# Designing a nanobody against a Pseudoalteromonas DUF6957 protein

Our target is a DUF6957 domain-containing protein from Pseudoalteromonas.

Target sequence: MKLVTKLTDWAIVEVADADIGVRSKPLFLWGIVQEDQLGRYETGHYVCTSLIKSIAPTLMQVVTKSNNTYELSGSGQRIKVSIKEFEKLIEGYSPREISQLSSTTSLN

Starting nanobody, numbered sequentially along the chain: DVQLQESGGGLVQAGGSLRLSCAASGSLIFNNVDGWWRQAPGKEREFVARILRNVITDLADSVKGRFTISIDSAENTLALQMNRLKPEDTAVYYCFAGDRGRYWGQGTQVTVSS

The two are predicted to dock like this:
């Protein structure tokens, strides 16, 4: 049985203006831990993953470059963020908080 | 317990190249927000380059096309390749790592002579 981290309020994150040397669209996963079978995260904690390696939409699963498997619970969103906004997601801001900052002030 | 060690600085002629390296000790891994800042005499520390989640690179406008940032995951080292150096690049260069905290190296001097 493959161990998974189950996320809610999830977002597939595309980072704009990114140059990763292979000209692929770099995607990352953000979400709130619902259940972590690997024991890495407390329920309710945010996760901003490493680069997405594959998405299995029929299974609602995402595998990252670090070979961790995430199961997506409920509905989510796909967002496009700047490098500065991605830095904030890594630091613990949510997509909603990033959206509010972009609406009221330009992010540098 | 956690330390960053820079190497590769020195004196170089304008137009030349240097490669800075930063090694992390302890449990620190370069996979969050990692990069290089620099400080010239009499100036504030300024951003040079960063790499996010080991893949997304961002460079200051003044160094785009000349500098390249990379991570060697196997060696757990952060590198800055500096080409076509200019006297204006003269500064102390600091390694930064953001894994579960904010960690700075001691800095390495880069001097570019005309």
């Amino acid at each position: 049985m493959k161990l998974v981290t189950k996320l809610t309020d999830w977002a597939i994150v595309e980072v704009a203006d990114a140059d990763i040397g292979v000209r692929s669209k770099p995607l990352f996963l953000w979400g709130i831990v619902q259940e972590d079978q690997l024991g890495r995260y407390e329920t309710g904690h945010y996760v901003c993953t490493s680069l997405i390696k594959s998405i299995a939409p029929t299974l609602m699963q995402v595998v990252t470059k670090s070979n961790n498997t995430y199961e997506l619970s409920g509905s989510g969103q796909r967002i496009k963020v700047s490098i500065k906004e991605f830095e904030k997601l890594i630091e613990g801001y949510s997509p909603r908080e990033i959206s509010q900052l972009s609406s009221t002030t330009s992010l540098n | 317990d956690v330390q960053l060690q820079e190497s590769g600085g020195g004196l170089v002629q304008a137009g030349g190249s240097l490669r800075l390296s930063c090694a992390a000790s302890g449990s620190l891994i370069f996979n969050n927000v990692d990069g290089w800042w620099r400080q010239a005499p009499g100036k504030e520390r300024e951003f040079v380059a960063r790499i996010l989640r080991n893949v997304i690179t961002d460079l200051a406008d003044s160094v785009k096309g000349r500098f390249t940032i990379s991570i060697d995951s196997a060696e757990n080292t952060l590198a800055l390749q500096m080409n076509r150096l200019k006297p204006e690049d003269t500064a102390v260069y600091y390694c930064f790592a953001g894994d579960r905290g904010r960690y700075w190296g001691q800095g390495t001097q880069v001097t570019v002579s005309s």

Every structure and outcome here is computed rather than measured, so each statement about binding is a prediction from a modeled interface.

## Round 1: I56→Y

We begin with I56→Y in the nanobody's CDR2, and it ranks far lower than the starting design, our first reference. The isoleucine nestles among target residues V15, A18, P26, F28, I83 and F86, a hydrophobic pocket. With tyrosine, the model cannot place the nanobody reliably. A large ring with a polar tip is probably a poor fit here, and we keep I56.

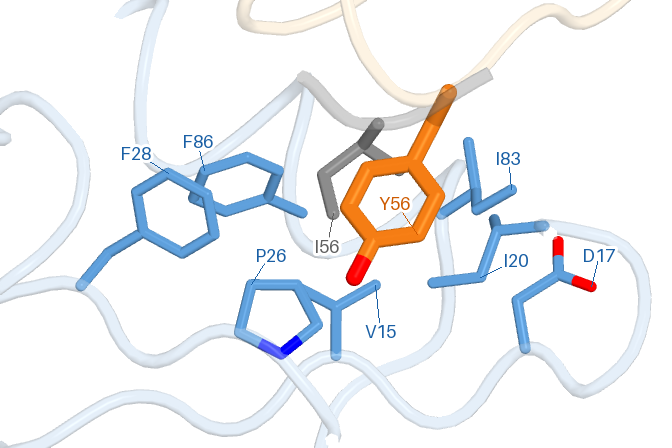
I56→Y beside target P26, F28, I83 and F86, with the old side chain gray, the new one orange and the target's residues blue. Only one of the repeated predictions is pictured each time, with dashes for its possible hydrogen bonds; the text follows the consensus of the predictions, so the two can differ.

## Round 2: L52→P, T57→L, D58→I

These CDR2 substitutions together are predicted to diminish binding sharply. In the reference, L52 lies against I83, F86, E87 and I90 on a target helix, while D58 meets I83 and T57 only grazes it. The variant has no dependable bound structure. Proline could distort the loop, though we cannot separate its effect from the others.

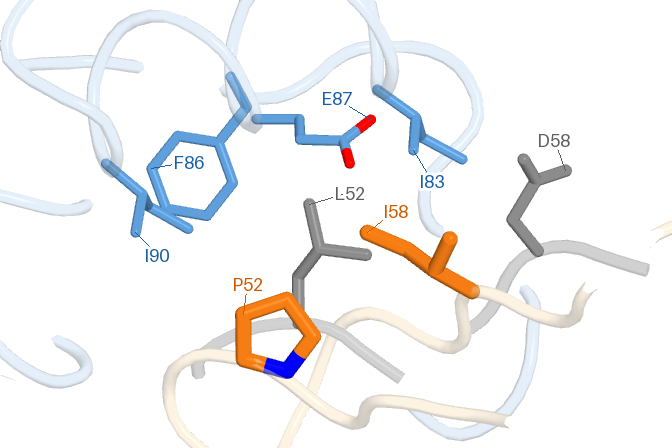
L52→P and D58→I with target I83, F86, E87 and I90.

## Round 3: R50→Y, L52→M, T57→F

Staying in CDR2, this trio scores far below the reference. Binder R50 forms a salt bridge with target E87, which an uncharged tyrosine cannot do. That loss, or the added bulk along the helix, may matter, but the docking is too uncertain to tell us. The starting design stays.

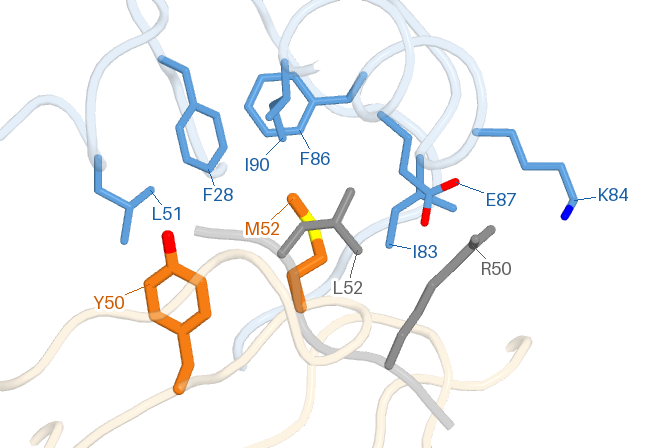
R50→Y and L52→M near target I83, F86, E87 and I90.

## Round 4: N32→R

Now to CDR1, where N32→R gives a better predicted binder. Asparagine just brushes target I90. Arginine rests against it and hydrogen-bonds to both its backbone and target Y46, so longer reach plausibly explains the gain. Elsewhere, binder R102 gains a salt bridge to target E87, and binder V55 loses touch with target L51. This becomes the reference.

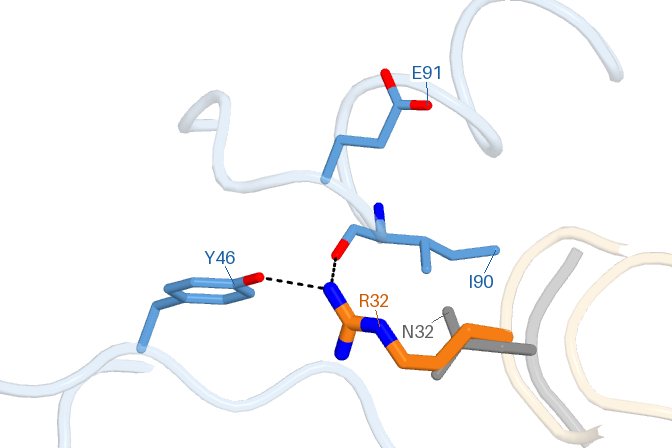
N32→R with target Y46, I90 and E91.

## Round 5: V33→I

Next door, V33→I ranks about level with the reference. Valine contacts target E87 and I90, and isoleucine's extra carbon extends that to E91. However, binder R102 loses its bridge to target E87, perhaps cancelling the benefit. We keep valine.

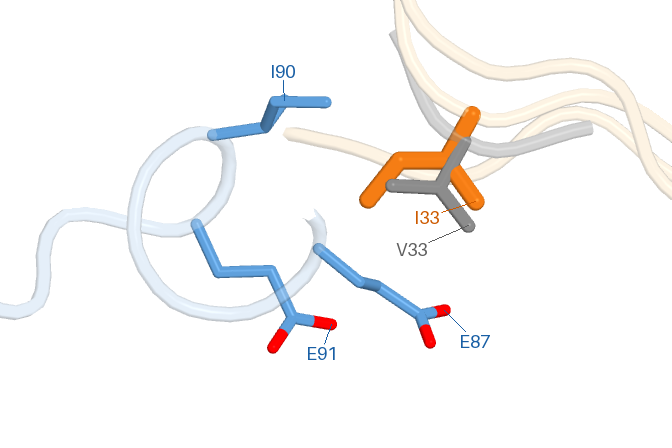
V33→I with target E87, I90 and E91.

## Round 6: R53→M, G98→K, G101→R

One CDR2 substitution and two in CDR3 leave predicted binding essentially unchanged. M53 retains arginine's contacts with target F28, F86 and I90, but gives up S50 and the hydrogen bonds to the C48 and T49 backbone. K98 adds a salt bridge to target E91, while R101 finds no lasting partner.

Meanwhile, binder R32 loses its bond to target Y46, and binder R102 loses bridges to target E87 and E91. This looks like an even trade, and the reference stands.

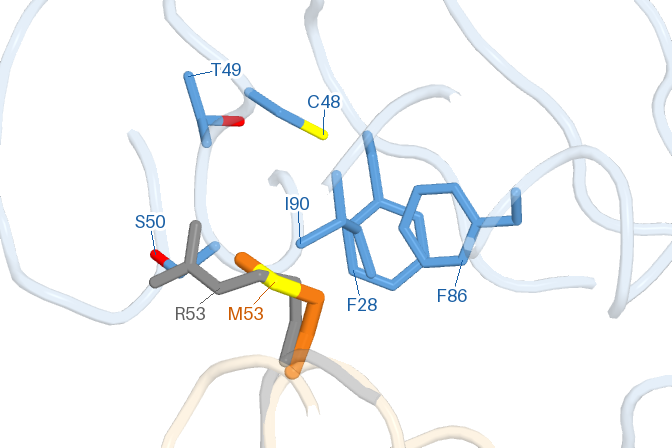
R53→M with target F28, C48, T49, F86 and I90.

## Round 7: V33→I, R53→M, N54→E

This combination is predicted to boost binding. I33 again reaches target E91, and M53 lies against target F28, T49, F86 and I90, without arginine's backbone hydrogen bonds. Binder V55 picks up target F28, and binder R102 loses both salt bridges. Neither asparagine nor glutamate at 54 holds a target contact.

Improved hydrophobic packing is a reasonable guess, but V33→I and R53→M have each appeared without a gain, so none gets individual credit. All three enter the reference.

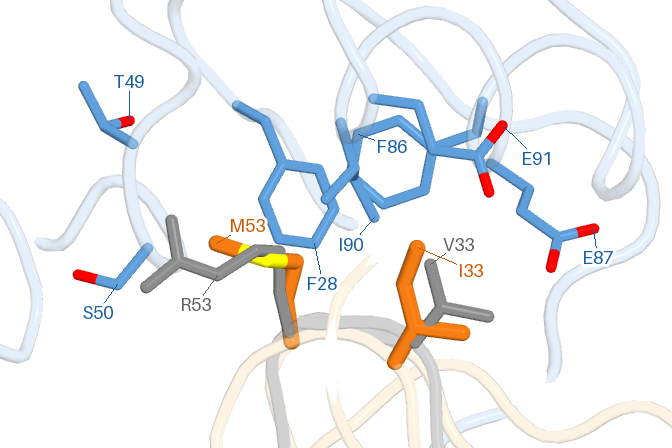
V33→I and R53→M with target F28, T49, F86, E87, I90 and E91.

## Round 8: G98→K, R100→G, G101→R

With these CDR3 substitutions, the design ranks higher. Where glycine made no steady contact, K98 leans on target E91 and forms a salt bridge. Positions 100 and 101 stay clear of the target before and after, and binder R50 loses some packing against target E87 but keeps its bridge.

The lysine may matter more than in round 6 because binder R102 no longer pairs with that glutamate, although a change in loop shape could also contribute. We carry all three forward.

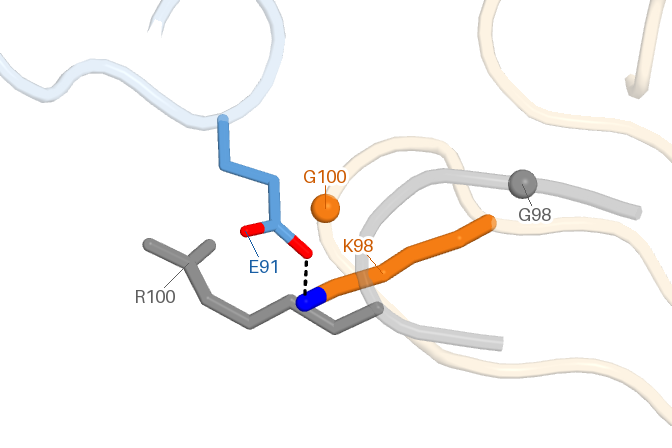
G98→K and R100→G with target E91.

## Round 9: I33→V, M53→L, R102→E

Here we get a much poorer predicted binder. V33 loses target E91, and L53 loses target T49 while keeping F28, F86 and I90. Position 102 has no steady contact either way. These small losses hardly explain so large a drop. One possibility is repulsion between the new glutamate and target E87 and E91. The reference stays.

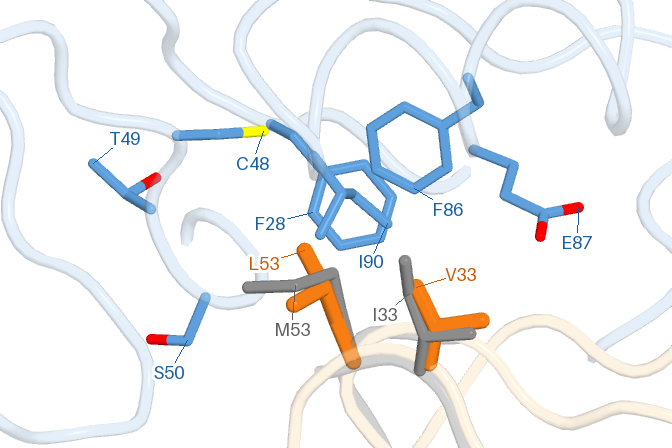
I33→V and M53→L with target F28, T49, F86, E87 and I90.

## Round 10: D99→Q

D99→Q, in CDR3, is expected neither to help nor to hurt. It removes a negative charge, but neither side chain engages the target, which fits the flat result. We keep the aspartate.

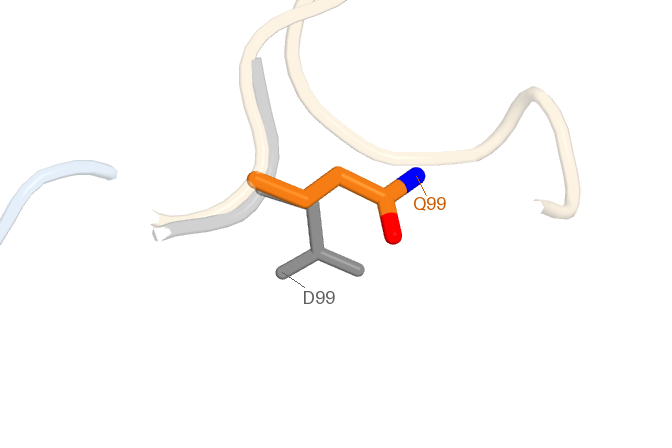
D99→Q, with no target residue close enough to draw.

## Round 11: I29→T, D99→Q, R102→T

This set, spanning CDR1 and CDR3, scores about the same as the reference and is not adopted. None of these positions has a persistent target contact, before or after. Binder K98 gains a bridge to target E87 and loses packing against E91. Notice that arginine at 102 appears dispensable here, so its removal alone is unlikely to explain round 9.

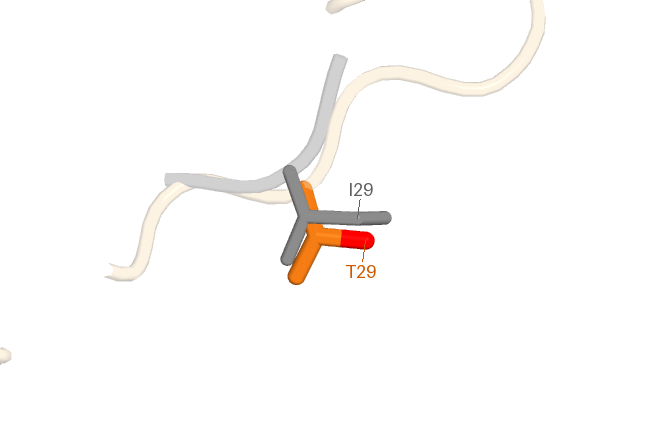
I29→T, with no target residue near enough to show.

## Round 12: R50→Q, V55→Y, I56→F

Back in CDR2, these substitutions are expected to hurt. Q50 reduces the salt bridge with target E87 to a hydrogen bond. Y55 keeps target F28 and L51 and adds P26. F56 shifts in the pocket, trading target A18 and I83 for D17 and I20.

Binder I33 also loses target E87, and binder D58 loses target I83. Together this suggests a looser hold on the helix, and the reference is unchanged.

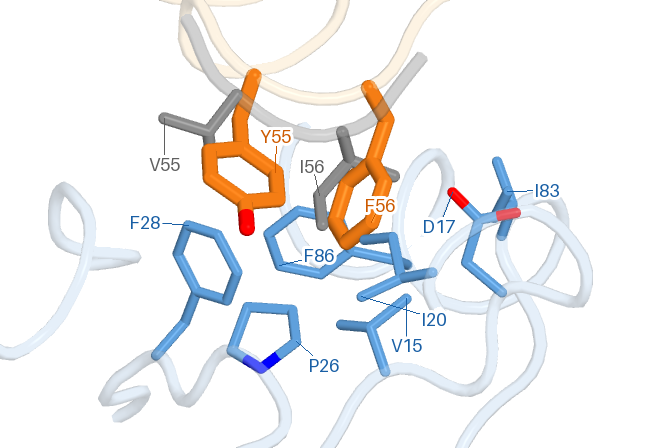
V55→Y and I56→F with target V15, D17, I20, P26, F28, I83 and F86.

## Round 13: I33→L, R50→W, D58→Y

The design carrying these three ranks far lower. The original residues all face the target helix: I33 at E87, I90 and E91, R50 at E87, and D58 at I83. No trustworthy complex emerges for the variant. Tryptophan cannot supply the salt bridge, and two new rings may crowd the helix, but the cause remains uncertain.

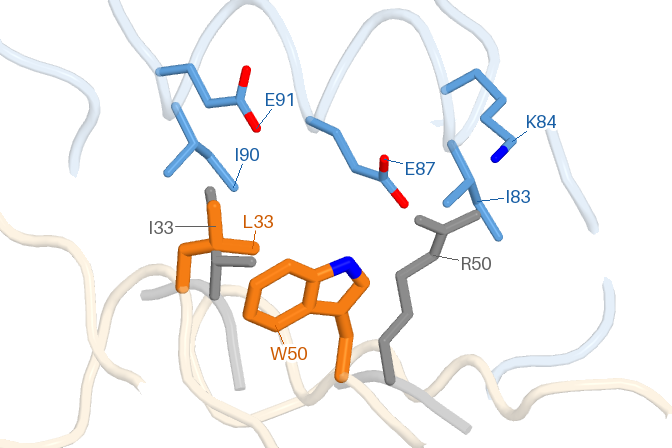
I33→L and R50→W near target I83, E87, I90 and E91.

## Round 14: R32→G, I33→V, M53→K

These CDR1 and CDR2 substitutions score below the reference. Glycine gives up R32's hydrogen bond and nearly all its contact with target I90, and V33 no longer reaches target E91. K53 keeps methionine's contacts and adds a hydrogen bond to the target's C48 backbone, yet the set still loses. Removing R32 is a plausible cause, given round 4.

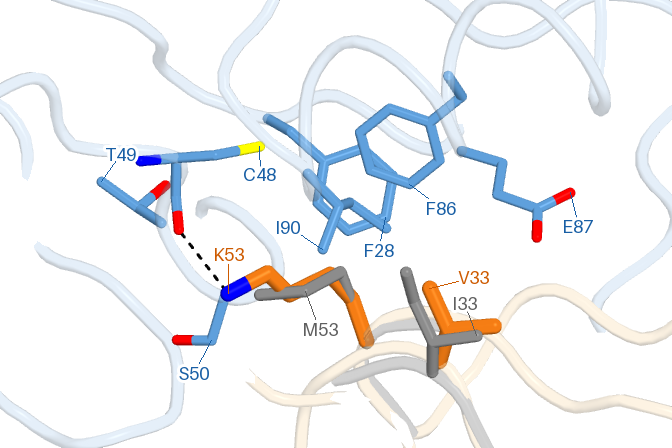
I33→V and M53→K with target F28, C48, T49, F86, E87 and I90.

## Round 15: I33→M, L52→P, D58→G

Predicted binding is greatly diminished by this set. It replaces three residues that lie along the target helix, including L52, which contacts target F86, E87 and I90. As in round 2, a design with proline at 52 cannot be positioned with confidence. Loop distortion is again a suspect, though proline is never tested alone.

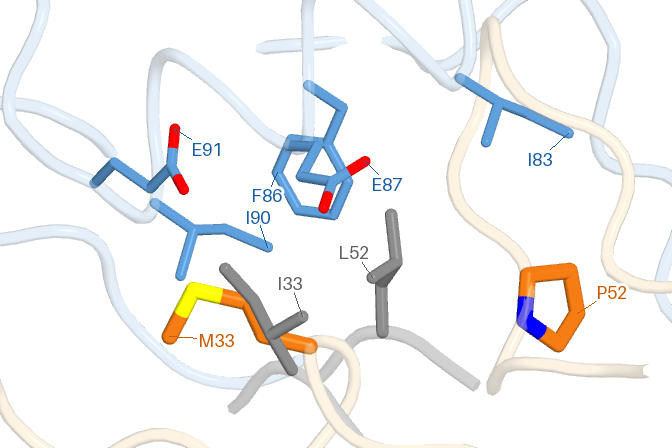
I33→M and L52→P, with the variant laid onto the earlier design's pose, beside target I83, F86, E87, I90 and E91.

## Round 16: I56→F

On its own, I56→F makes a far poorer predicted binder. The ring again swaps target A18 and I83 for D17 and I20, and binder M53 loses target T49. Phenylalanine has no hydroxyl, so the pocket's objection seems to be size or shape more than polarity. The drop exceeds that in round 12, whose other substitutions may have partly compensated.

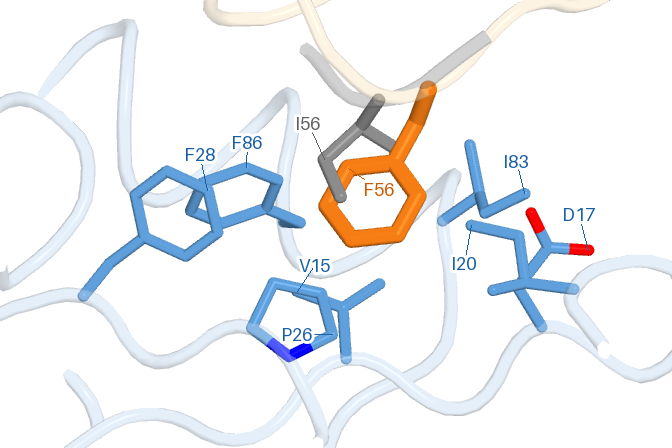
I56→F with target V15, D17, I20, P26, F28, I83 and F86.

## Round 17: I33→V, I56→Y, D58→S

Together, these are expected to hurt badly. Y56 gains target I20 but loses I83, which S58 now only skims, and V33 loses target E91. Binder L52 comes away from target F86 and I90, and binder M53 from target T49. The ring may be prying CDR2 off the surface, consistent with every aromatic tried at 56.

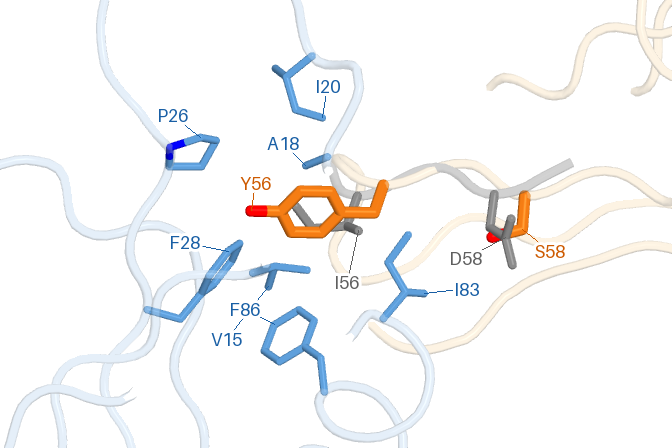
I56→Y and D58→S with target V15, A18, I20, P26, F28, I83 and F86.

## Round 18: D34→A

D34→A, in CDR1, ranks alongside the reference. Neither aspartate nor alanine makes a sustained target contact, so the interface seems to have little to gain or lose. We keep D34.

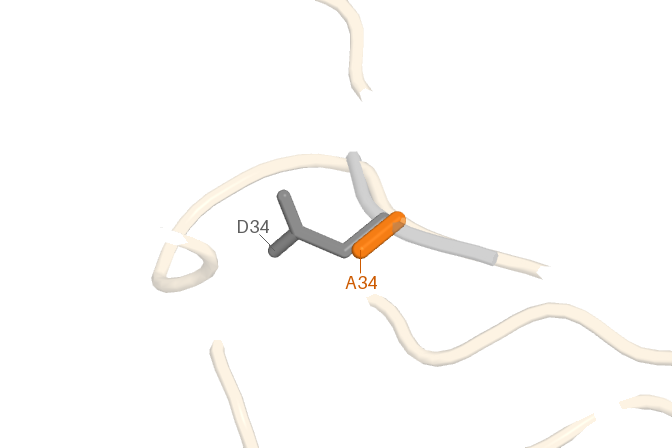
D34→A, with no target residue within drawing range.

## The resulting design

The best design is the reference from round 8, carrying N32→R, V33→I, R53→M, N54→E, G98→K, R100→G and G101→R. It ranks far higher than the start, and its interface is modeled with confidence.

Final sequence: DVQLQESGGGLVQAGGSLRLSCAASGSLIFNRIDGWWRQAPGKEREFVARILMEVITDLADSVKGRFTISIDSAENTLALQMNRLKPEDTAVYYCFAKDGRRYWGQGTQVTVSS

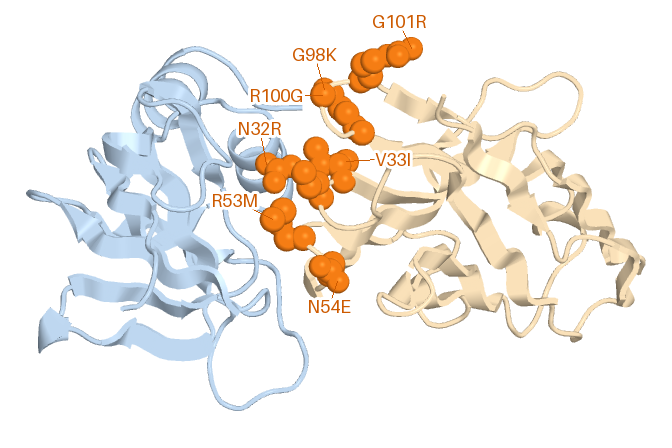
The whole final complex, with the target pale blue, the binder pale orange and side chains that differ from the start as orange spheres.

## What this target wants

The predictions favor a hydrophobic center built on CDR2. Binder I56 fills the pocket of target V15, A18, P26, F28, I83 and F86, where a compact, branched side chain beats both aromatics tried. Binder L52, M53 and V55 cover neighboring target F28, L51, F86 and I90, with D58 resting on target I83.

Along the target helix, they favor long, positive side chains: binder R32 bonding to the target's I90 backbone, R50 pairing with target E87, and K98 with target E91. Binder I33 adds nonpolar contact there, though it brings no clear gain alone. Binder positions 29, 34 and 99 tolerate the substitutions tried.

The clearest thing to avoid is an aromatic ring at 56. Proline at 52, loss of arginine at 32 or 50, and glutamate at 102 are also disfavored, with less certainty because each appears only in combination.